# Reading a Helical Surface: Swaps at a Hemerythrin-like Domain

The part of the target this binder covers is a patch built mostly from helices, edged by loops from the two ends of the chain. Greasy side chains run through it, with histidines and an asparagine to one side and several arginines around them. A partner therefore has to satisfy oil, polar groups and positive charge together.

The target is a bacterial hemerythrin-like domain-containing protein. The binder is a 93-residue minibinder. Every structure here is a computed model, and every shift in binding is a forecast, not a laboratory result.

Target sequence: MLRDPSLIPLSHQHHNGLALCVLTQRALQGAASVETIAQQARRIVDRYEIELTNHFALEEELLFPAAAAAGLEGLVAELTADHRRLEESVEALRSQPSREGIESFTALLRGHIRREESELFEEVQRRLPREVLDGLGRTFEQRAVKVCL

Starting binder sequence: SKFRKLLEELKEIVESGEMTKENFKKIIKILKEINKNYWELEGYSGMEQFAELLAEIADKLGSEELREEFKEILKKFPNKSFGKNIIEYAEEQ

Structure prediction before any mutation:
Amino acid sequence: MLRDPSLIPLSHQHHNGLALCVLTQRALQGAASVETIAQQARRIVDRYEIELTNHFALEEELLFPAAAAAGLEGLVAELTADHRRLEESVEALRSQPSREGIESFTALLRGHIRREESELFEEVQRRLPREVLDGLGRTFEQRAVKVCL
Amino acid sequence: SKFRKLLEELKEIVESGEMTKENFKKIIKILKEINKNYWELEGYSGMEQFAELLAEIADKLGSEELREEFKEILKKFPNKSFGKNIIEYAEEQ
Repeated sequence: MLRDPSLIPLSHQHHNGLALCVLTQRALQGAASVETIAQQARRIVDRYEIELTNHFALEEELLFPAAAAAGLEGLVAELTADHRRLEESVEALRSQPSREGIESFTALLRGHIRREESELFEEVQRRLPREVLDGLGRTFEQRAVKVCL
Repeated sequence: SKFRKLLEELKEIVESGEMTKENFKKIIKILKEINKNYWELEGYSGMEQFAELLAEIADKLGSEELREEFKEILKKFPNKSFGKNIIEYAEEQ
């Protein structure tokens, strides 16, 4: 299914998050120094604060309530729990950078994005009325962070 | 899908070995075709593979001229932040 224009701002943020995961994992290939691990952990924390907090807020305040009202409350609950797990993972990296913490974060974020794109967004596009999607889309376009930094 | 087929073509060239000037021209042609159909993206799995292939291209480019040409294509992506992530990675290599 093509991505509905109303969801493109959030989907672009997903693509940025996937790029972060891929590029971070490549930077850690092989024997990464303590300095490289710290650098990558700082990058994750900075990107979380700039883009992921905005992304989670838009979903939890607007998209998730609309999806729950459309009968997707079980999926929404699981994805909200993912947000809490991701937040905990970032806080652990902030206080104690580690290869294992980075690998855990990137695996969790990749899996979370996959579910939102292939399960939630697909169902939202089928279930939500056109007027509701358009209203959400206008708000996402206005409020979604559109730059990496 | 067309996007998935283009990614498989890209993968075959990128993974074939050396980044020759001839292979780079084929890559640029594929990236331009992907960009024409950007709105037809297939969500998570296509974009993750796409990012991986772009990073590998960046790792294999040996000349400044080709790197600059690659960066110019990345700047034309509709998602400017996604392109900028790859450009930044390429500059760090």

The binder reaches the target with helix 3, helix 5 and the loops before them. Each design below is compared with the parent, meaning the best design so far. Try answering each question before reading on.

## L41→I / A51→S

L41 lies in the loop before helix 3, and A51 is on helix 3. What happens if the first changes shape and the second gains a small hydroxyl?

Prediction: this design ranks about level with the parent, which stays in place. Binder L41 has no steady target contact, and I41 only brushes target H15. A51 rests against target V22, and S51 still does. Serine is nearly as small as alanine, which probably explains why little changes.

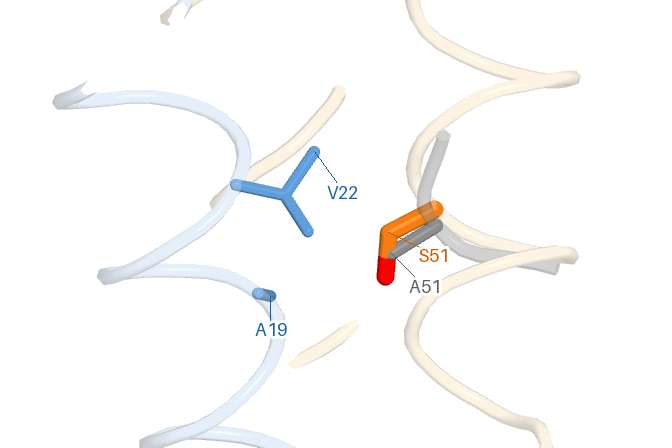
The A51→S swap, with the old side chain gray, the new one orange and target residues A19 and V22 blue. Dashes in these pictures mark polar contacts in a single prediction; the text goes by what most predictions agree on, which may be fewer bonds.

## A51→E / D59→L

Both positions are on helix 3. Can one take on a negative charge while the other gives one up?

Prediction: predicted affinity falls sharply, and the parent is kept. Binder A51 touches target V22, while E51 lies against L18 and A19, greasy neighbors that offer a charge little. D59 forms a salt bridge with target R26; L59 cannot, and merely grazes it. Binder E56 picks up a salt bridge with R26, but Y89 loses its hydrogen bond there. Both swaps look costly on charge grounds, though the pair cannot show which matters more.

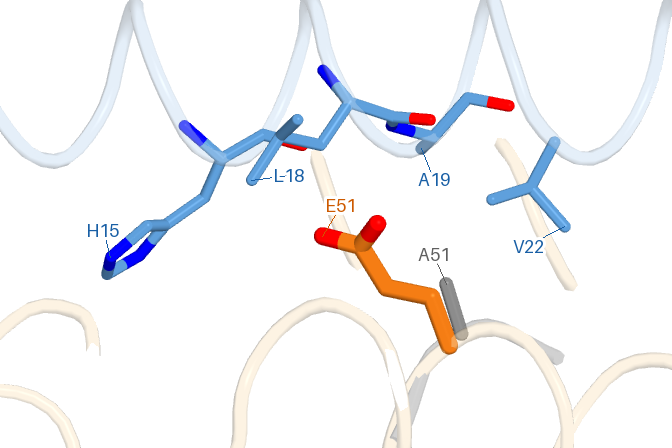
The A51→E swap beside target residues H15, L18, A19 and V22.

## E42→Q

E42 is in the loop before helix 3. Does trading its charge for a neutral amide matter?

Prediction: the design ranks about the same, so the parent does not change. E42 has no steady contact with the target, whereas Q42 forms a hydrogen bond to target H12. That single polar contact, at a loop position, appears to add little.

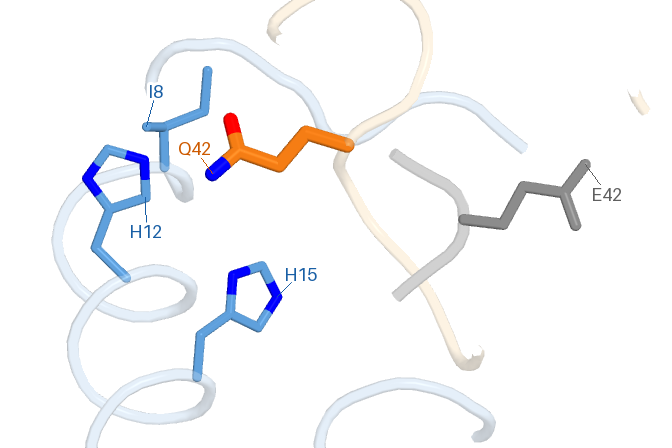
The E42→Q swap near target residues I8, H12 and H15, with the old binder laid onto the new pose.

## I86→A

I86 sits on helix 5. How much does the interface depend on its bulk?

Prediction: no real change in predicted affinity, and the parent stays. Binder I86 packs against target L23, and the smaller A86 scarcely reaches it. Elsewhere, the backbone of binder G43 gains a hydrogen bond to target H15 and E48 settles against V22, while Y44 loses I113. These gains may offset the lost greasy contact.

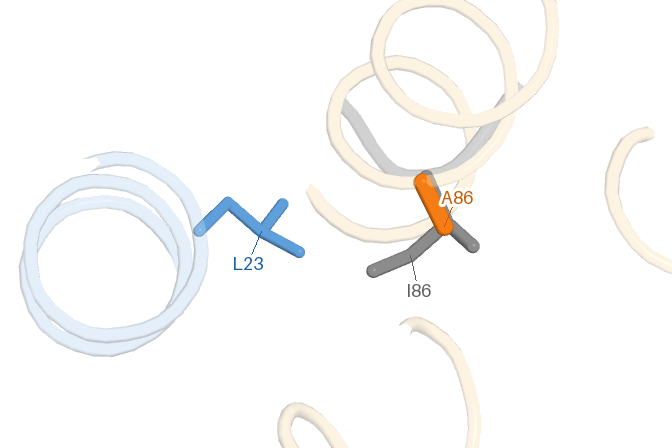
The I86→A swap beside target residue L23.

## E92→D

E92 is near the end of helix 5. Can a shorter acid do the same job?

Prediction: the two rank about evenly, and the parent carries on. E92 forms a salt bridge with target R43; in this model D92 only skims Q39. Aspartate's shorter reach is a likely reason for the lost bridge. Binder G43 gains a backbone hydrogen bond to target H15, and Y44 gains one to R114, which may compensate.

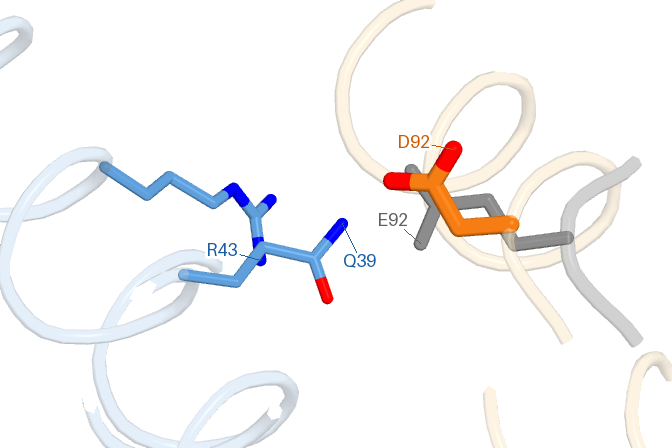
The E92→D swap near target residues Q39 and R43.

## A51→Y

Back to helix 3. Would a large aromatic ring at A51 make better use of the greasy surface?

Prediction: this design ranks far lower, and the parent remains. Y51 does touch more of the target, reaching L18 and A19 as well as V22. Binder M47 also gains L18, and E48 gains a salt bridge with R114. But binder F82 loses its packing on H15 and A19 and its backbone hydrogen bond to N16. The likely reading is that the ring is too big for this spot and displaces contacts worth more than those it makes.

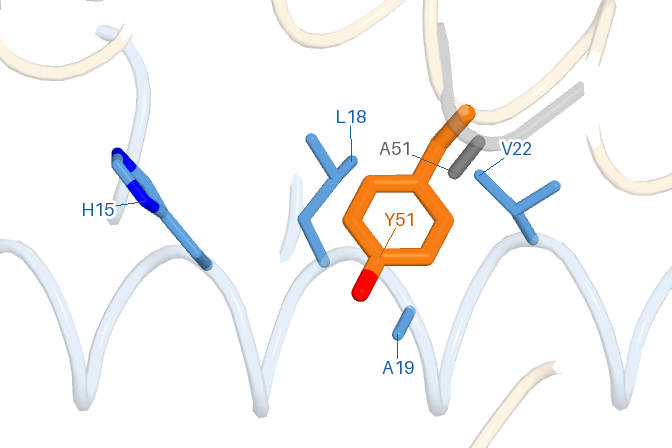
The A51→Y swap among target residues H15, L18, A19 and V22.

## A55→K

A55 is one turn further along helix 3. Does it tolerate a long, positively charged side chain?

Prediction: predicted affinity drops by a wide margin, and the swap is not carried forward. Binder A55 packs on target R26. With K55 the model cannot place the binder reliably, so there are no new contacts to interpret. Putting a positive charge beside an arginine is a plausible source of trouble, as like charges repel.

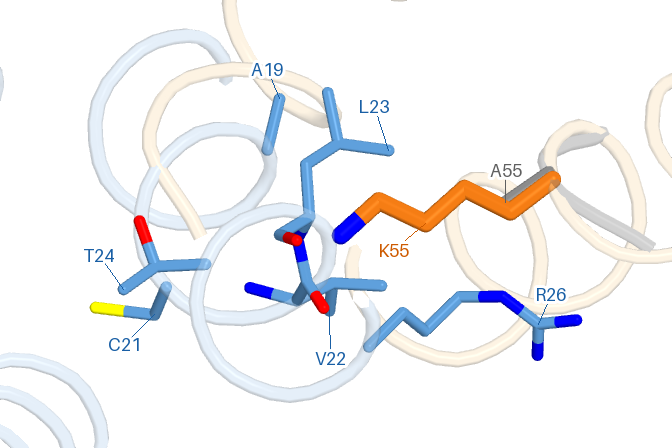
The A55→K swap near target residues A19, C21, V22, L23, T24 and R26, with the variant laid onto the earlier design's pose.

## N79→Q

N79 is in the loop before helix 5. Does the same amide work on a longer arm?

Prediction: the ranking hardly moves, and the parent holds. The side chain of N79 hydrogen-bonds to the backbone of target H12 and to N16, and packs on H12. Q79 packs on H12 and H15 and hydrogen-bonds to H15 instead. Binder S81 gains a hydrogen bond to N16, while Y44 loses I113. Keeping the amide probably lets one set of polar contacts stand in for another.

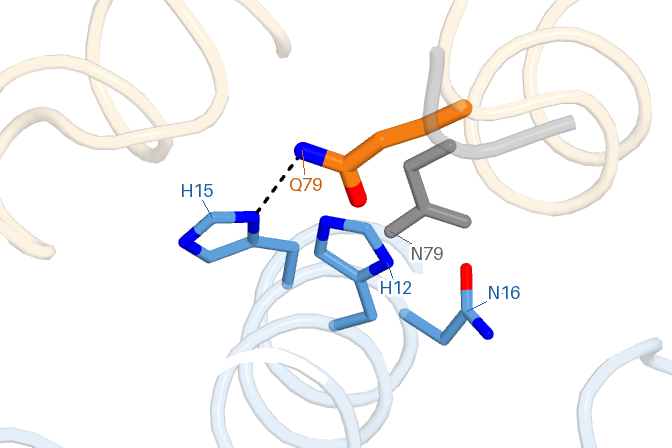
The N79→Q swap beside target residues H12, H15 and N16.

## N85→A / E92→D

Both residues are on helix 5. What if one loses its polar group while the other keeps its charge on a shorter arm?

Prediction: about level again, so the parent is unchanged. Binder N85 packs on target A19 and hydrogen-bonds to R47; A85 just brushes L23 and R47. Here D92 keeps the salt bridge with R43, unlike in the earlier model of that swap. The contacts lost at position 85 do not show up in the ranking, and the models do not say why.

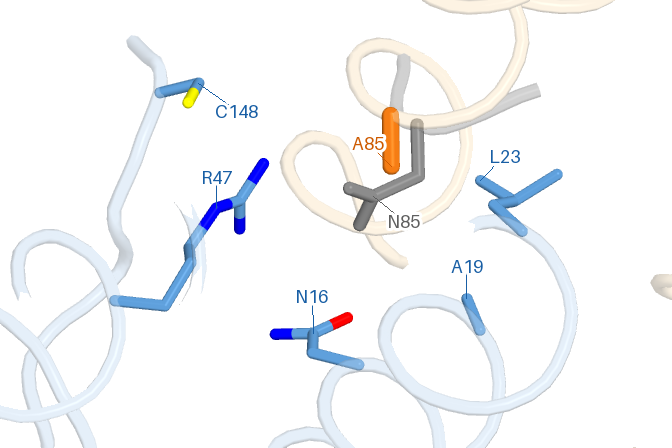
The N85→A swap near target residues N16, A19, L23, R47 and C148.

## W39→E

W39 is in the loop before helix 3. Is its large aromatic ring needed?

Prediction: the design ranks about equal to the parent, which stays. Both W39 and E39 make only slight contact with target L2, so there is little to lose. Nearby, binder E42 gains packing on I8 and a hydrogen bond to H12.

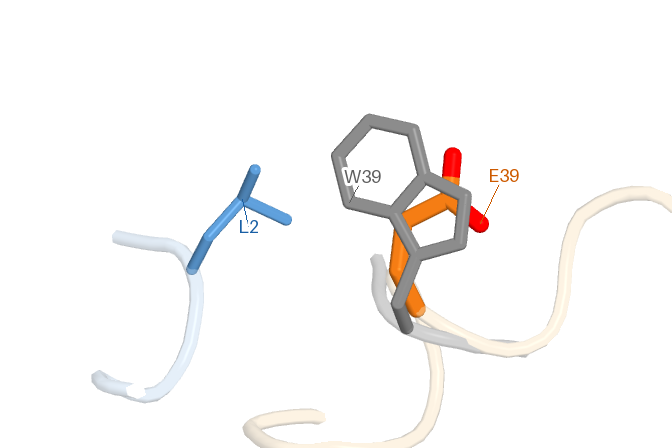
The W39→E swap beside target residue L2.

## Y44→E

Y44 is also in that loop. Should an aromatic ring here give way to an acid?

Prediction: this design ranks higher and becomes the new parent. Y44 packs on target L18, R110, I113 and R114, while E44 touches only R114 and E117. Fewer contacts, yet a better ranking. Binder E48 gains a salt bridge with R114, though E52 loses its own with R110. A negative charge probably suits the arginines here, even though the model shows no salt bridge from E44 itself.

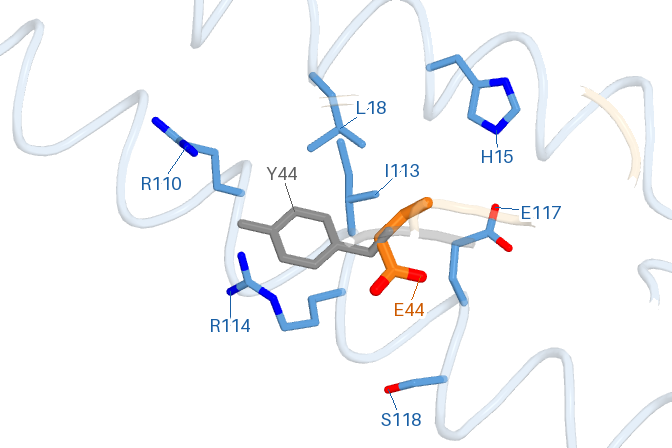
The Y44→E swap near target residues H15, L18, R110, I113, R114, E117 and S118.

## K84→L / Y89→W

Both positions are on helix 5. Can one shed its charge and the other take a larger ring?

Prediction: predicted affinity rises, and both swaps pass into the parent. Binder K84 lightly touches target C148 and L149, while L84 packs on L149. Y89 packs on L23 and R26 and hydrogen-bonds to R26; W89 gives up that bond but adds A27 to its packing. Binder E48 also packs on R110. More greasy contact is the likely benefit, but the swaps came together and cannot be credited separately.

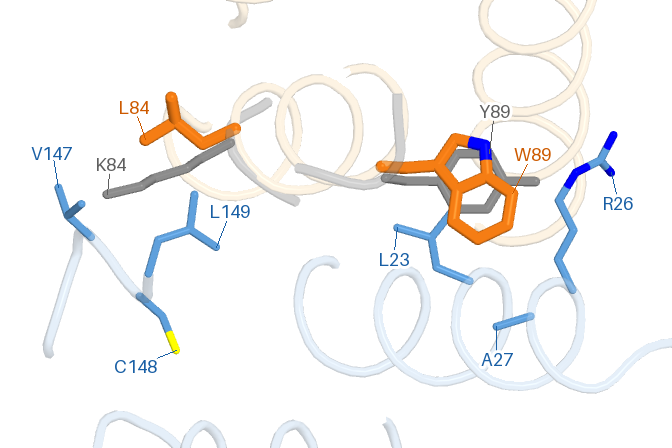
The Y89→W and K84→L swaps near target residues L23, R26, A27, V147, C148 and L149.

## E42→Q / A51→V

The loop amide returns, now with a modestly larger greasy side chain on helix 3. Is valine a safe step up from alanine?

Prediction: the design ranks lower, and the parent survives. Binder V51 keeps A19 and V22 and adds L23, while Q42 loses E42's faint touch on L2. In the loop, E40 loses H12, and L41 loses both its packing on I8 and its backbone pairing with R3. Extra bulk at 51 may be to blame, but the pair leaves that open.

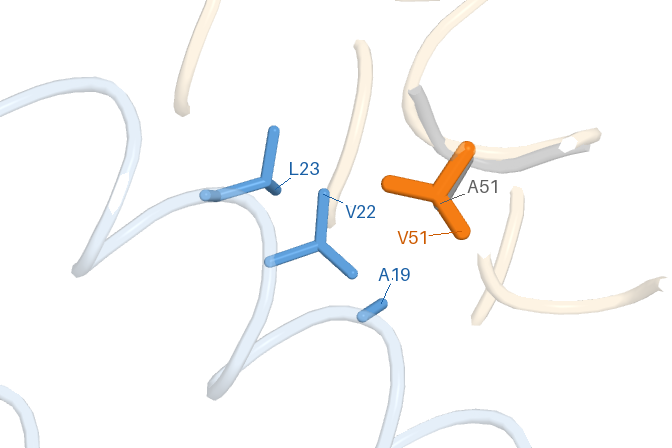
The A51→V swap beside target residues A19, V22 and L23.

## E44→D / L84→T

Now the loop acid gets shorter, and the helix 5 leucine becomes smaller and more polar. Do the newer residues tolerate close relatives?

Prediction: predicted affinity falls, and neither swap is kept. Binder E44 packs on target R114 and E117; D44 has no steady contact, consistent with its shorter reach. L84 packs on L149, whereas T84 packs on C148. The E40 and L41 contacts with H12, I8 and R3 vanish again, despite gains by W39, E42 and S81. The shares of the two swaps cannot be separated.

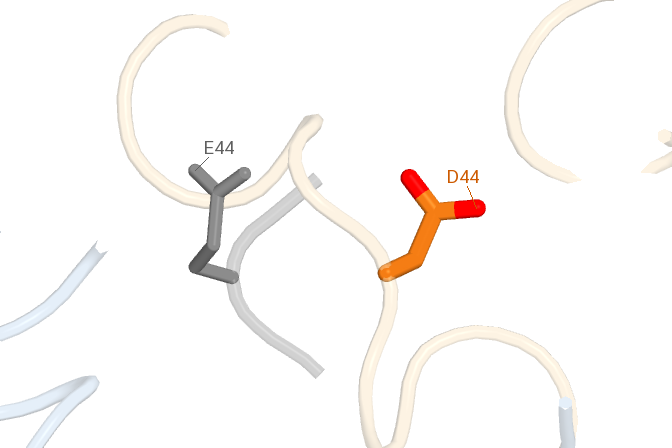
The E44→D swap, with the old binder laid onto the new pose and no target residue close enough to be drawn.

## W39→N

Finally, the loop tryptophan becomes a small polar residue. Does it matter now?

Prediction: this design ranks lower, and the parent stands. W39 has no steady contact, and N39 only grazes target L2 and I8. E40 gains L2 but loses H12, and L41 once more loses I8 and its backbone pairing with R3. The loss may come from a disturbed loop rather than from a missing tryptophan contact.

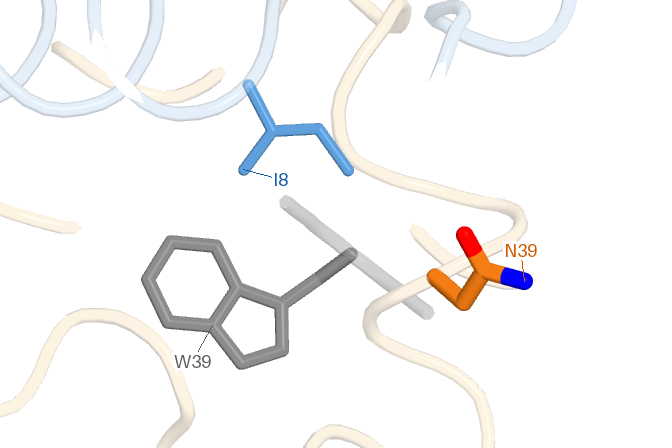
The W39→N swap near target residue I8, with the old binder laid onto the new pose.

## The best design

The overall best is the start with Y44→E, K84→L and Y89→W. It ranks higher than the start, and its modelled interface is confident.

Final binder sequence: SKFRKLLEELKEIVESGEMTKENFKKIIKILKEINKNYWELEGESGMEQFAELLAEIADKLGSEELREEFKEILKKFPNKSFGLNIIEWAEEQ

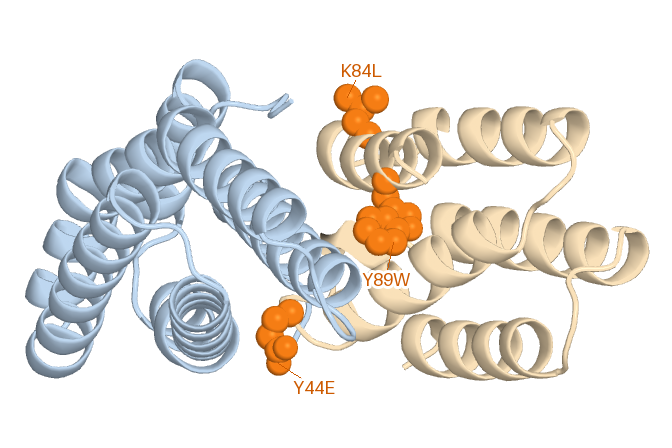
The whole final complex, with the target pale blue, the binder pale orange and the side chains that differ from the start as orange spheres.

## What this target wants from a binder

The predictions favor a small residue at 51, against target A19 and V22. Alanine stays best; serine, tested alongside another swap, is level; tyrosine alone is far worse. Glutamate and valine also sit in lower-ranked designs, but each had a companion swap. At 55, beside R26, avoid lysine.

Acids suit the arginines. Glutamate at 44 is favored over tyrosine, and 48, 52, 59, 88 and 92 also offer negative charge, although 48, 52 and 88 were never varied. At 92, aspartate ranks level with glutamate.

On helix 5, leucine at 84 and tryptophan at 89 are favored as a pair, giving greasy contact with L149 and with L23, R26 and A27. F82 is untested, but its contacts disappear in the poorly ranked tyrosine design. Position 86 tolerates alanine, as does 85 when paired with aspartate at 92. An amide at 79 serves the H12, H15 and N16 region, whether asparagine or glutamine.

Finally, watch the loop at 40 and 41. Its contacts with R3, I8 and H12 are missing from all three designs that fall below the final parent. That is a pattern, not a proven cause, but it favors leaving the loop undisturbed.